Scientist: The target is a galectin from the sperm whale, Physeter macrocephalus: MAPSYSVPYTTPLPEGFEVGTVLRIRGVVNQEADRFHVNLMCSDETDSEIVLHFNPRLAESTVVINTMECGAWGSEERVLGGAFHRGQPFDLPTIAMHECFKVVVGDSESHEFIYRLPPKRARCLEVGGDVKLDLVKIF

The starting binder is a nanobody: EVQLVESGGGLVQTGGSLRLSCTASGSISSIIALGWYRQVPGTQYELVAGINSKGDSKYEDSVKGRFTISRDNAKNTLYLQMNSLKPEDTGMYYCAGSEYRGYYMSWGQGTQVTVSS

In silico complex, binder last:
């Protein structure tokens, strides 16, 4: 039997996100998707701080990346997102580097998001929005 | 549905002070993130200040030491005390919050802050 991922999908990260950790997410963008998100959060609480918010927006052809600290969203970083298309599969490795998350959005394309919060504080993963998930794995 | 109403903007000379207020009403139980943002002309919105339920606060580097965020939970009101204002602080200031971690923002109407030389 293959694993099943119901969206919104939440799972604990009991050992946190250390330098060298890889989170790999694979799935399919819904046919009429507006947006989906991947959140690395400090806890599963509703008001948790978010170490990494990765938000492909199909309607805007953009990926929005941000954090939430102290009850507020931070300043956005925006990248032109060519890796995410409605109805198409995607493969999204996220790698904790020394000073940044490296988010791989294609075979030769990546974005480096400089840490605003320590990655080790990421204790919960959430994936939500207009997506189906095939794989969520931490190496 | 949540409503966010800002007030307190205006015209002030360099070195002056303003106090912004943001009152939340309506379906406020679903708002999990609330802060002050500003729109720098020709750019995206940027966070000015945030404060959590424990009183921890975060400030944009350019306003640290000059601005103070606070809240009055009894009035569902968020404040931004802005001291030592500079012309580069000119902009539209918004109270904004999100209902859920999907980043769907509810925005107030904004209040203009203009700092003259």
């Amino acid at each position: 039997m293959a694993p099943s991922y119901s969206v919104p999908y939440t799972t604990p990260l009991p050992e946190g996100f250390e330098v060298g950790t890889v989170l790999r997410i694979r799935g399919v963008v819904n046919q009429e998707a507006d947006r989906f998100h991947v959140n690395l959060m400090c806890s599963d609480e509703t008001d948790s701080e978010i170490v990494l918010h990765f938000n492909p927006r199909l309607a805007e052809s953009t990926v929005v990346i941000n954090t939430m600290e102290c009850g507020a969203w931070g300043s956005e970083e925006r990248v032109l997102g060519g890796a995410f298309h409605r109805g198409q599969p995607f493969d999204l490795p996220t790698i904790a580097m020394h000073e940044c998350f490296k988010v791989v959005v294609g075979d030769s394309e990546s974005h480096e998001f400089i840490y605003r919060l320590p990655p080790k504080r990421a204790r919960c993963l959430e994936v939500g929005g207009d997506v189906k998930l095939d794989l969520v794995k931490i190496f | 549905e949540v409503q966010l109403v800002e007030s307190g903007g205006g015209l002030v000379q360099t070195g002056g002070s303003l106090r912004l207020s943001c009152t939340a009403s309506g379906s406020i139980s679903s708002i999990i993130a609330l802060g002050w943002y500003r729109q720098v002309p020709g750019t995206q919105y940027e966070l000015v200040a945030g404060i959590n339920s424990k009183g921890d606060s975060k400030y944009e580097d350019s306003v640290k030491g000059r601005f103070t965020i606070s809240r009055d939970n009894a009035k569902n009101t968020l404040y931004l005390q802005m001291n030592s204002l500079k012309p580069e602080d000119t902009g539209m200031y918004y109270c904004a919050g999100s209902e859920y971690r999907g980043y769907y923002m509810s925005w107030g109407q904004g209040t203009q802050v203009t700092v003259s030389s």

How does it sit?

Colleague: Structures and outcomes here are all computed, with each effect drawn from comparing predicted interfaces rather than from measurement. Numbering is sequential along each chain, not an antibody scheme.

The binder's CDR1, CDR2 and nearby framework hold the target's stretch from Met68 to Trp73, partly through backbone hydrogen bonds. In CDR3, Ser98 and Met105 meet target Trp73, Arg101 forms a salt bridge with target Glu126, and Tyr103 lies against target His53, Val64, Trp73 and Glu76. This design is our first incumbent.

Scientist: With A33L, L34E and K58V, is it a stronger or weaker binder?

Colleague: Much weaker, by prediction. In CDR1, Ala33 originally touches target Met68 and Leu34 shares a backbone hydrogen bond with target Gly71. In CDR2, Lys58 lies along target Glu69 and Cys70. Valine cannot keep lysine's salt bridge to Glu69, but the variant has no reliable placement, and no single substitution can be blamed.

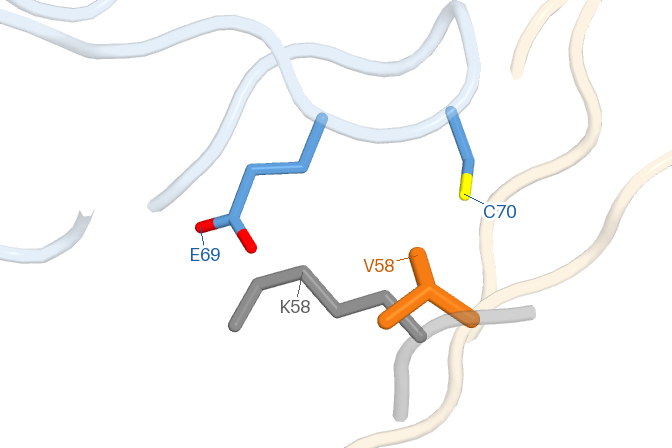
K58V is shown near target Glu69 and Cys70, with the old side chain gray, the new one orange and target residues blue. Here and below, any dashes link polar atoms that lie close in one sampled model; the discussion ignores those that don't recur across predictions.

Scientist: Does the G50F variant hold on more tightly?

Colleague: Seemingly not; its predicted grip loosens greatly. Gly50 in CDR2 just grazes target Cys70 and Ala72. With phenylalanine, no convincing complex emerges, probably because a ring cannot fit against that loop.

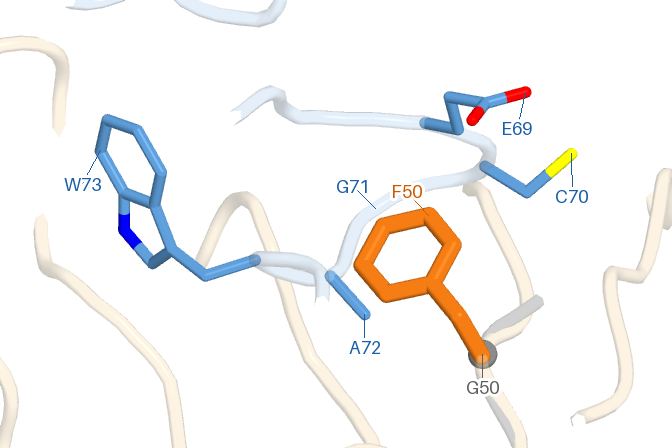
G50F is laid onto the earlier design's pose beside target Glu69 through Trp73.

Scientist: Summarise what Y103N does to binding.

Colleague: Predicted binding is essentially unaltered, so the incumbent stays. Asparagine gives up tyrosine's hydrogen bonds to target Asn66 and Glu76 and its contact with Val64, but still touches His53 and Trp73 and now hydrogen-bonds to the latter. Binder Ser53 also gains a backbone hydrogen bond to target Asp47. The gains may offset the losses.

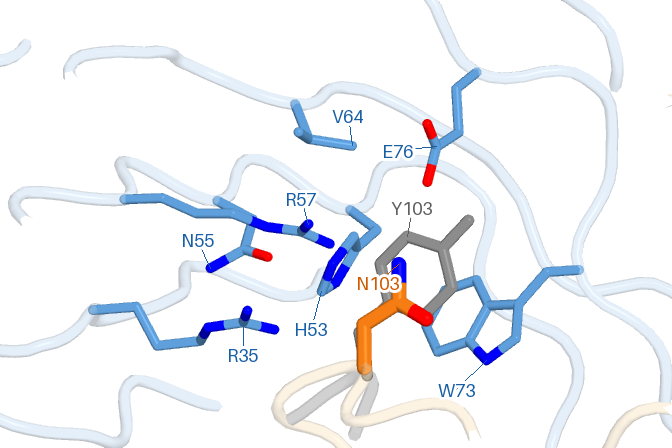
Y103N is shown among target His53, Val64, Trp73 and Glu76.

Scientist: Does L34Y gain or lose affinity against the incumbent?

Colleague: Neither; computed affinity is about the same, and Leu34 stays. The backbone bond to target Gly71 fades to a glancing contact, so it seems dispensable. Elsewhere, binder Tyr100 replaces Arg101 against target Met41, and Arg101 loses its hydrogen bond to target Glu45.

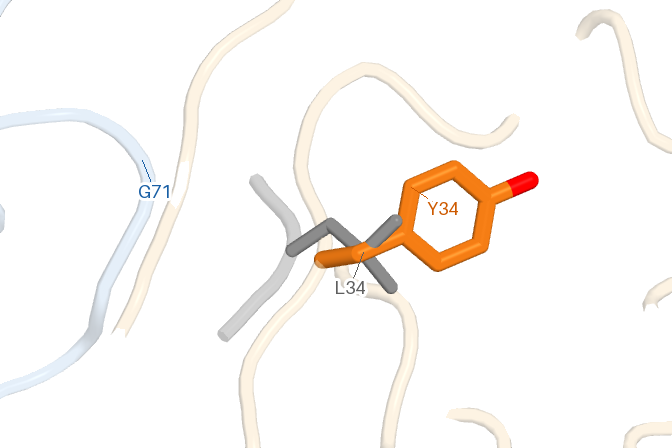
L34Y is shown beside target Gly71.

Scientist: Would you call a design with D56Y, R101K and Y103F stronger or weaker?

Colleague: Far weaker, as modelled, with no dependable pose. Asp56 in CDR2 only brushes target Cys70, whereas Arg101 reaches target Asn39, Met41, Glu45, Ile50 and Glu126. Lysine keeps the charge without arginine's broad hydrogen-bonding group, and phenylalanine lacks Tyr103's hydroxyl. Either loss could matter, but their effects cannot be separated from that of D56Y.

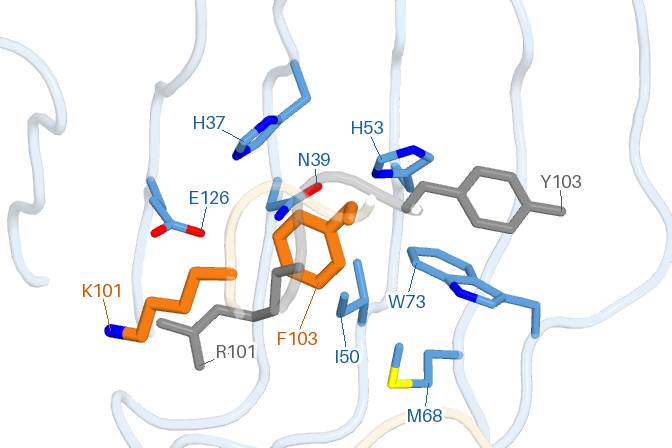
R101K and Y103F are shown with target Asn39, Ile50, His53, Trp73 and Glu126.

Scientist: Does G50D tighten the hold?

Colleague: Seemingly not; the expected hold is far looser. Where glycine sits close to target Cys70 and Ala72, aspartate leaves the binder without a trustworthy placement. Since both an aromatic and a small acid fare badly, lack of room is the likely cause.

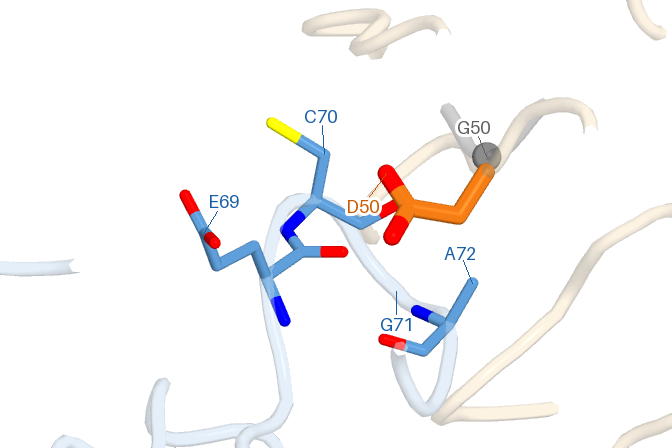
G50D is laid onto the earlier design's pose beside target Glu69 through Ala72.

Scientist: What is the consequence of M105G?

Colleague: Reduced binding is predicted. Met105 rests on target Trp73, while glycine makes no lasting contact. The binder shifts: its Tyr104 moves onto Trp73, and its Ile51 and Asn52 lose their backbone bonds to target Cys70. Methionine may therefore help set the whole orientation.

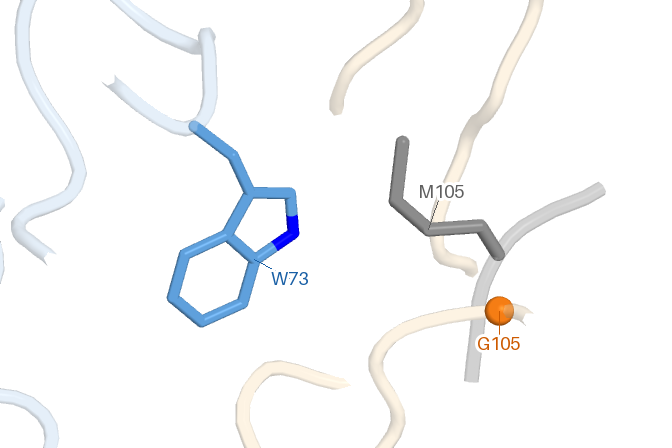
M105G is shown beside target Trp73.

Scientist: Do Y100K, R101V and Y104D together gain or lose affinity?

Colleague: They lose a great deal of predicted affinity. In CDR3, position 100 has no stable contact before or after. Val101 keeps only target Ile50, losing the Glu126 salt bridge. Asp104 trades tyrosine's hydrogen bond to target Asp34 for salt bridges with Arg35 and Arg57, while binder Tyr103 loses contacts with target Arg35, His53 and Val64. The new charge pairs apparently cannot repay that disruption.

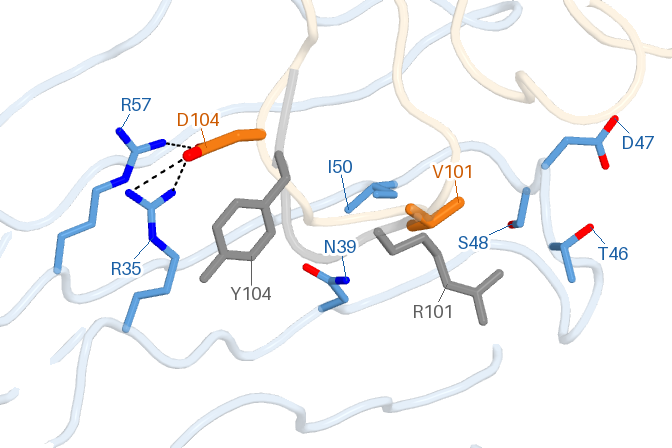
R101V and Y104D are shown with target Arg35, Asn39, Ile50 and Arg57.

Scientist: If Y103D is made, is the binder stronger or weaker?

Colleague: Neither; it is predicted to be comparable, and the incumbent remains. Aspartate gives up much of the ring's packing but forms a salt bridge with target Arg57 and a hydrogen bond to Trp73, perhaps balanced by repulsion from nearby Glu76. Binder Ser53 gains a backbone bond to target Asp47, while framework Tyr37 loses its bond to target Trp73.

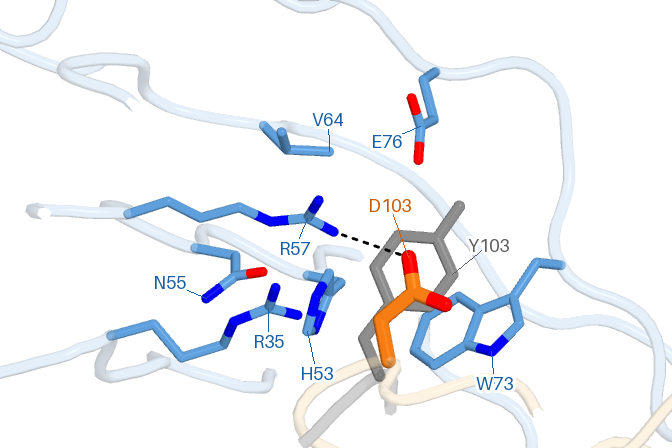
Y103D is shown among target Arg35, Arg57, Trp73 and Glu76.

Scientist: Does the variant with L34P, Y103H and Y104F hold on more tightly?

Colleague: Seemingly not; its modelled grip loosens sharply, and its placement is uncertain. Proline constrains the backbone where Leu34 bonds to target Gly71, histidine shortens Tyr103's reach toward target Asn66 and Glu76, and phenylalanine cannot make Tyr104's hydrogen bond to target Asp34. Any of these could contribute.

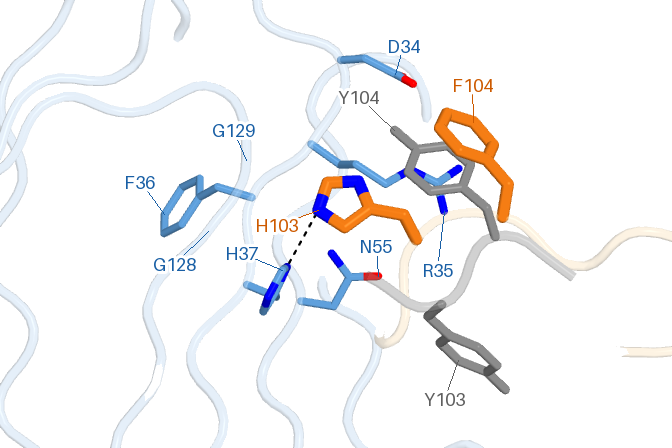
Y103H and Y104F are shown near target Asp34, Arg35, His37 and Asn55.

Scientist: Summarise the effect of L34Q.

Colleague: Computed binding is about unaltered, so the substitution is not kept. Glutamine makes the same backbone bond to target Gly71 as leucine, which fits a contact that needs no particular side chain.

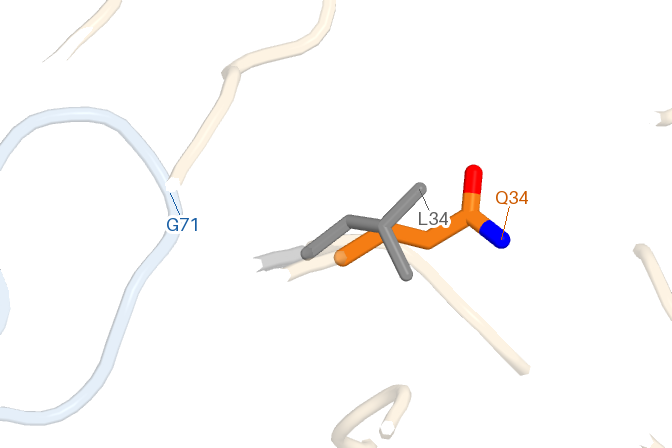
L34Q is shown beside target Gly71.

Scientist: Explain whether S53R, K58R and G102D gain or lose affinity.

Colleague: The design gains predicted affinity and becomes the incumbent, carrying all three forward. In CDR2, Ser53 hardly reaches target Asp47, whereas Arg53 lies against it in a salt bridge. Arg58 preserves lysine's contacts with target Glu69 and Cys70. In CDR3, Asp102, like glycine, only skims target Arg35, His37 and His53.

Elsewhere, binder Ile32 meets target Asp47, Tyr103 settles against target Asn66, and Tyr104 hydrogen-bonds to target Arg35. Arginines plausibly suit these acidic loops, but the credit belongs to the set.

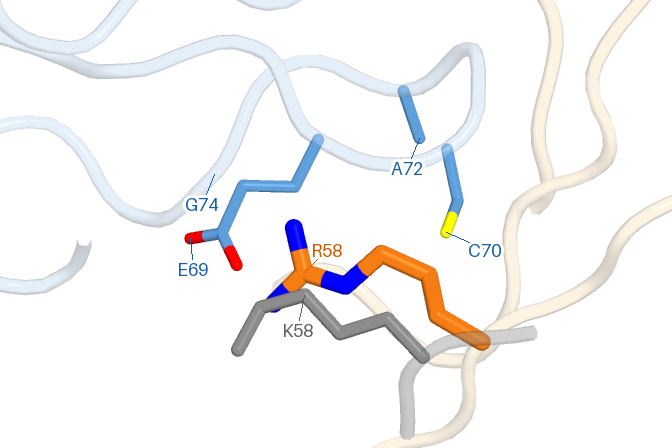
K58R is shown with target Glu69, Cys70, Ala72 and Gly74.

Scientist: Would Y103F make this incumbent stronger or weaker?

Colleague: Weaker, by prediction. The ring keeps its packing, and its backbone gains hydrogen bonds to target Arg35, His53 and Arg57. However, the hydroxyl's bonds to target Asn66 and Glu76 vanish, as do those from binder Tyr104 to target Asp34 and Arg35. Since asparagine and aspartate are tolerated in the starting design, side-chain polarity may matter more here than the ring.

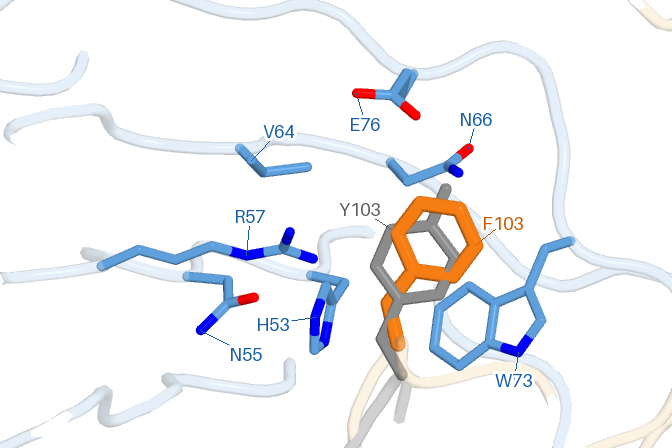
Y103F is shown among target His53, Val64, Asn66, Trp73 and Glu76.

Scientist: Does L34I grip more tightly?

Colleague: Seemingly yes; predicted binding improves, and Ile34 joins the incumbent. It keeps the backbone bond to target Gly71, while binder Ile51 loses its own to target Cys70. The contacts do not explain the gain.

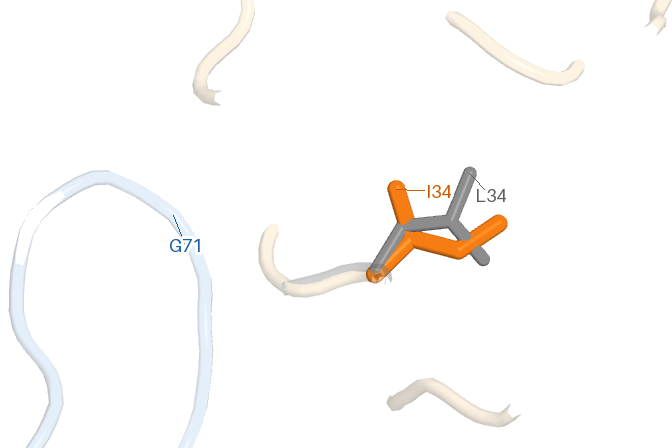
L34I is shown beside target Gly71.

Scientist: What does S98K mean for binding?

Colleague: Greatly reduced binding is expected. Ser98 hydrogen-bonds to target Trp73, and with lysine no credible arrangement is found. A long, charged side chain probably cannot fit where the small hydroxyl sits.

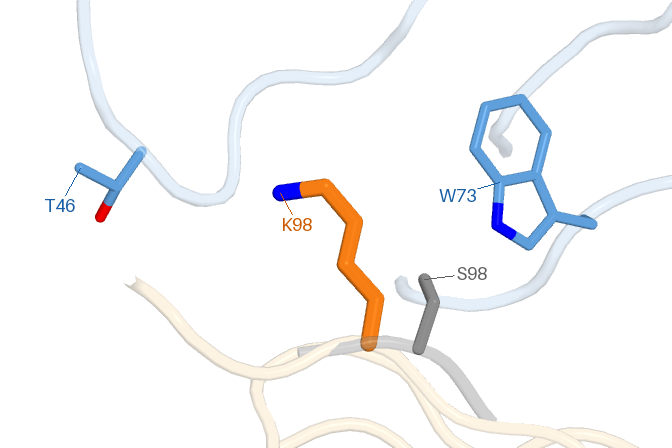
S98K is shown near target Thr46 and Trp73.

Scientist: Does I32Y gain or lose affinity?

Colleague: It gains computed affinity and is kept in the incumbent. Ile32 in CDR1 rests on target Asp47. Tyrosine keeps that contact, extends to Thr46, Ile50, Met68 and Trp73, and hydrogen-bonds to the backbone of Ser48. Its ring appears to fill the space between the target's acidic loop and Trp73, anchored by the hydroxyl. Binder Ile51 also regains its backbone bond to target Cys70.

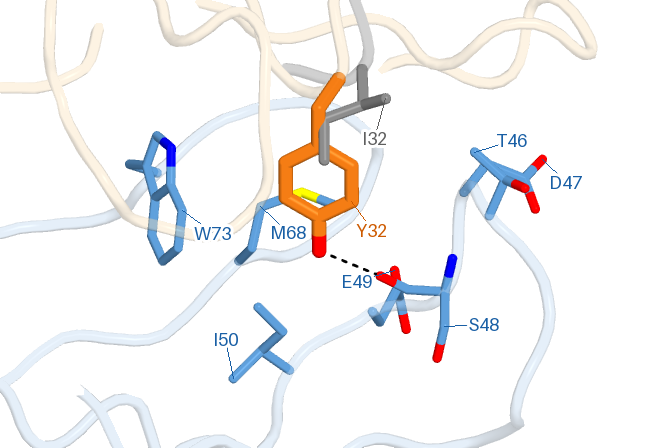
I32Y is shown among target Thr46, Asp47, Ser48, Ile50, Met68 and Trp73.

Scientist: With S57P, Y100L and Y103S, is the result stronger or weaker?

Colleague: Weaker, as predicted, so none is kept. Binder positions 57 and 100 only graze target Cys70 and Trp73 respectively, before and after. Ser103 hydrogen-bonds to target His53, Asn55 and Arg57 but no longer reaches Val64, Asn66 or Glu76. Binder Tyr104 loses its bonds to target Asp34 and Arg35, as with Y103F. That shared loss may matter, though no substitution is isolated here.

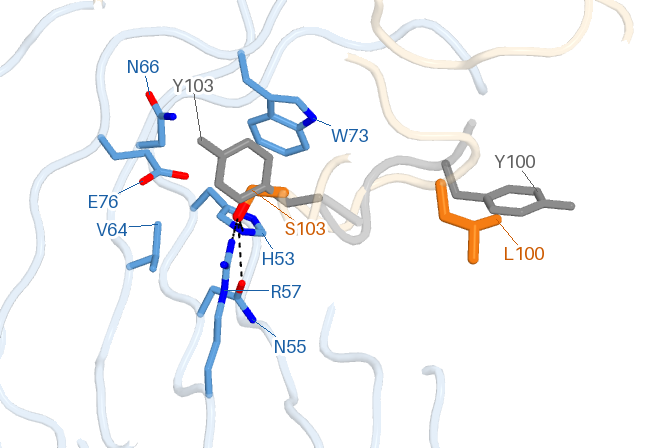
Y103S and Y100L are shown with target His53, Asn55, Arg57 and Trp73.

Scientist: Which design is best overall?

Colleague: The one carrying I32Y, L34I, S53R, K58R and G102D. It is predicted to bind far better than the start, with a confidently modelled interface. Its sequence is: EVQLVESGGGLVQTGGSLRLSCTASGSISSIYAIGWYRQVPGTQYELVAGINRKGDSRYEDSVKGRFTISRDNAKNTLYLQMNSLKPEDTGMYYCAGSEYRDYYMSWGQGTQVTVSS

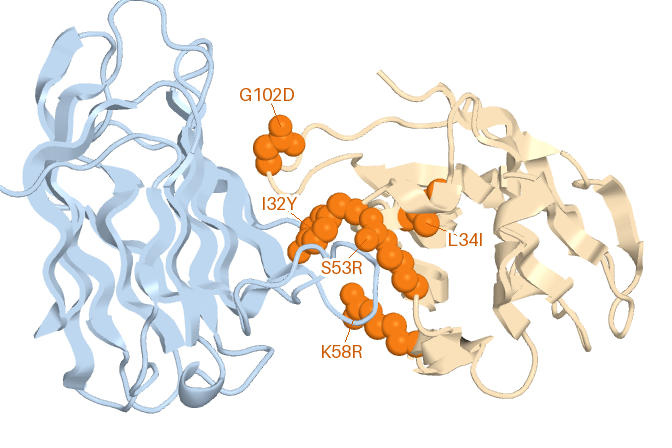
The whole final complex is shown with the target pale blue, the binder pale orange and side chains that differ from the start as orange spheres.

Scientist: What does this target want from a binder?

Colleague: The predictions favor a close fit around target Met68 to Trp73. On the binder, that means glycine at 50, a small hydrogen-bonding serine at 98, methionine's hydrophobic bulk at 105, and tyrosine at 32 reaching across to the target's Asp47 loop. Position 34 tolerates several side chains, with isoleucine preferred. Arginines at 53 and 58, near the target's acidic loops, are favored as a set with Asp102.

In CDR3, they favor keeping Arg101 against target Glu126, Tyr104 bonded to target Asp34 and Arg35, and a hydrogen-bonding side chain at 103, where tyrosine serves and asparagine or aspartate is comparable in the starting design. They argue against bulk or charge at 50, lysine at 98, stripping the side chain from 105, and a purely hydrophobic ring at 103.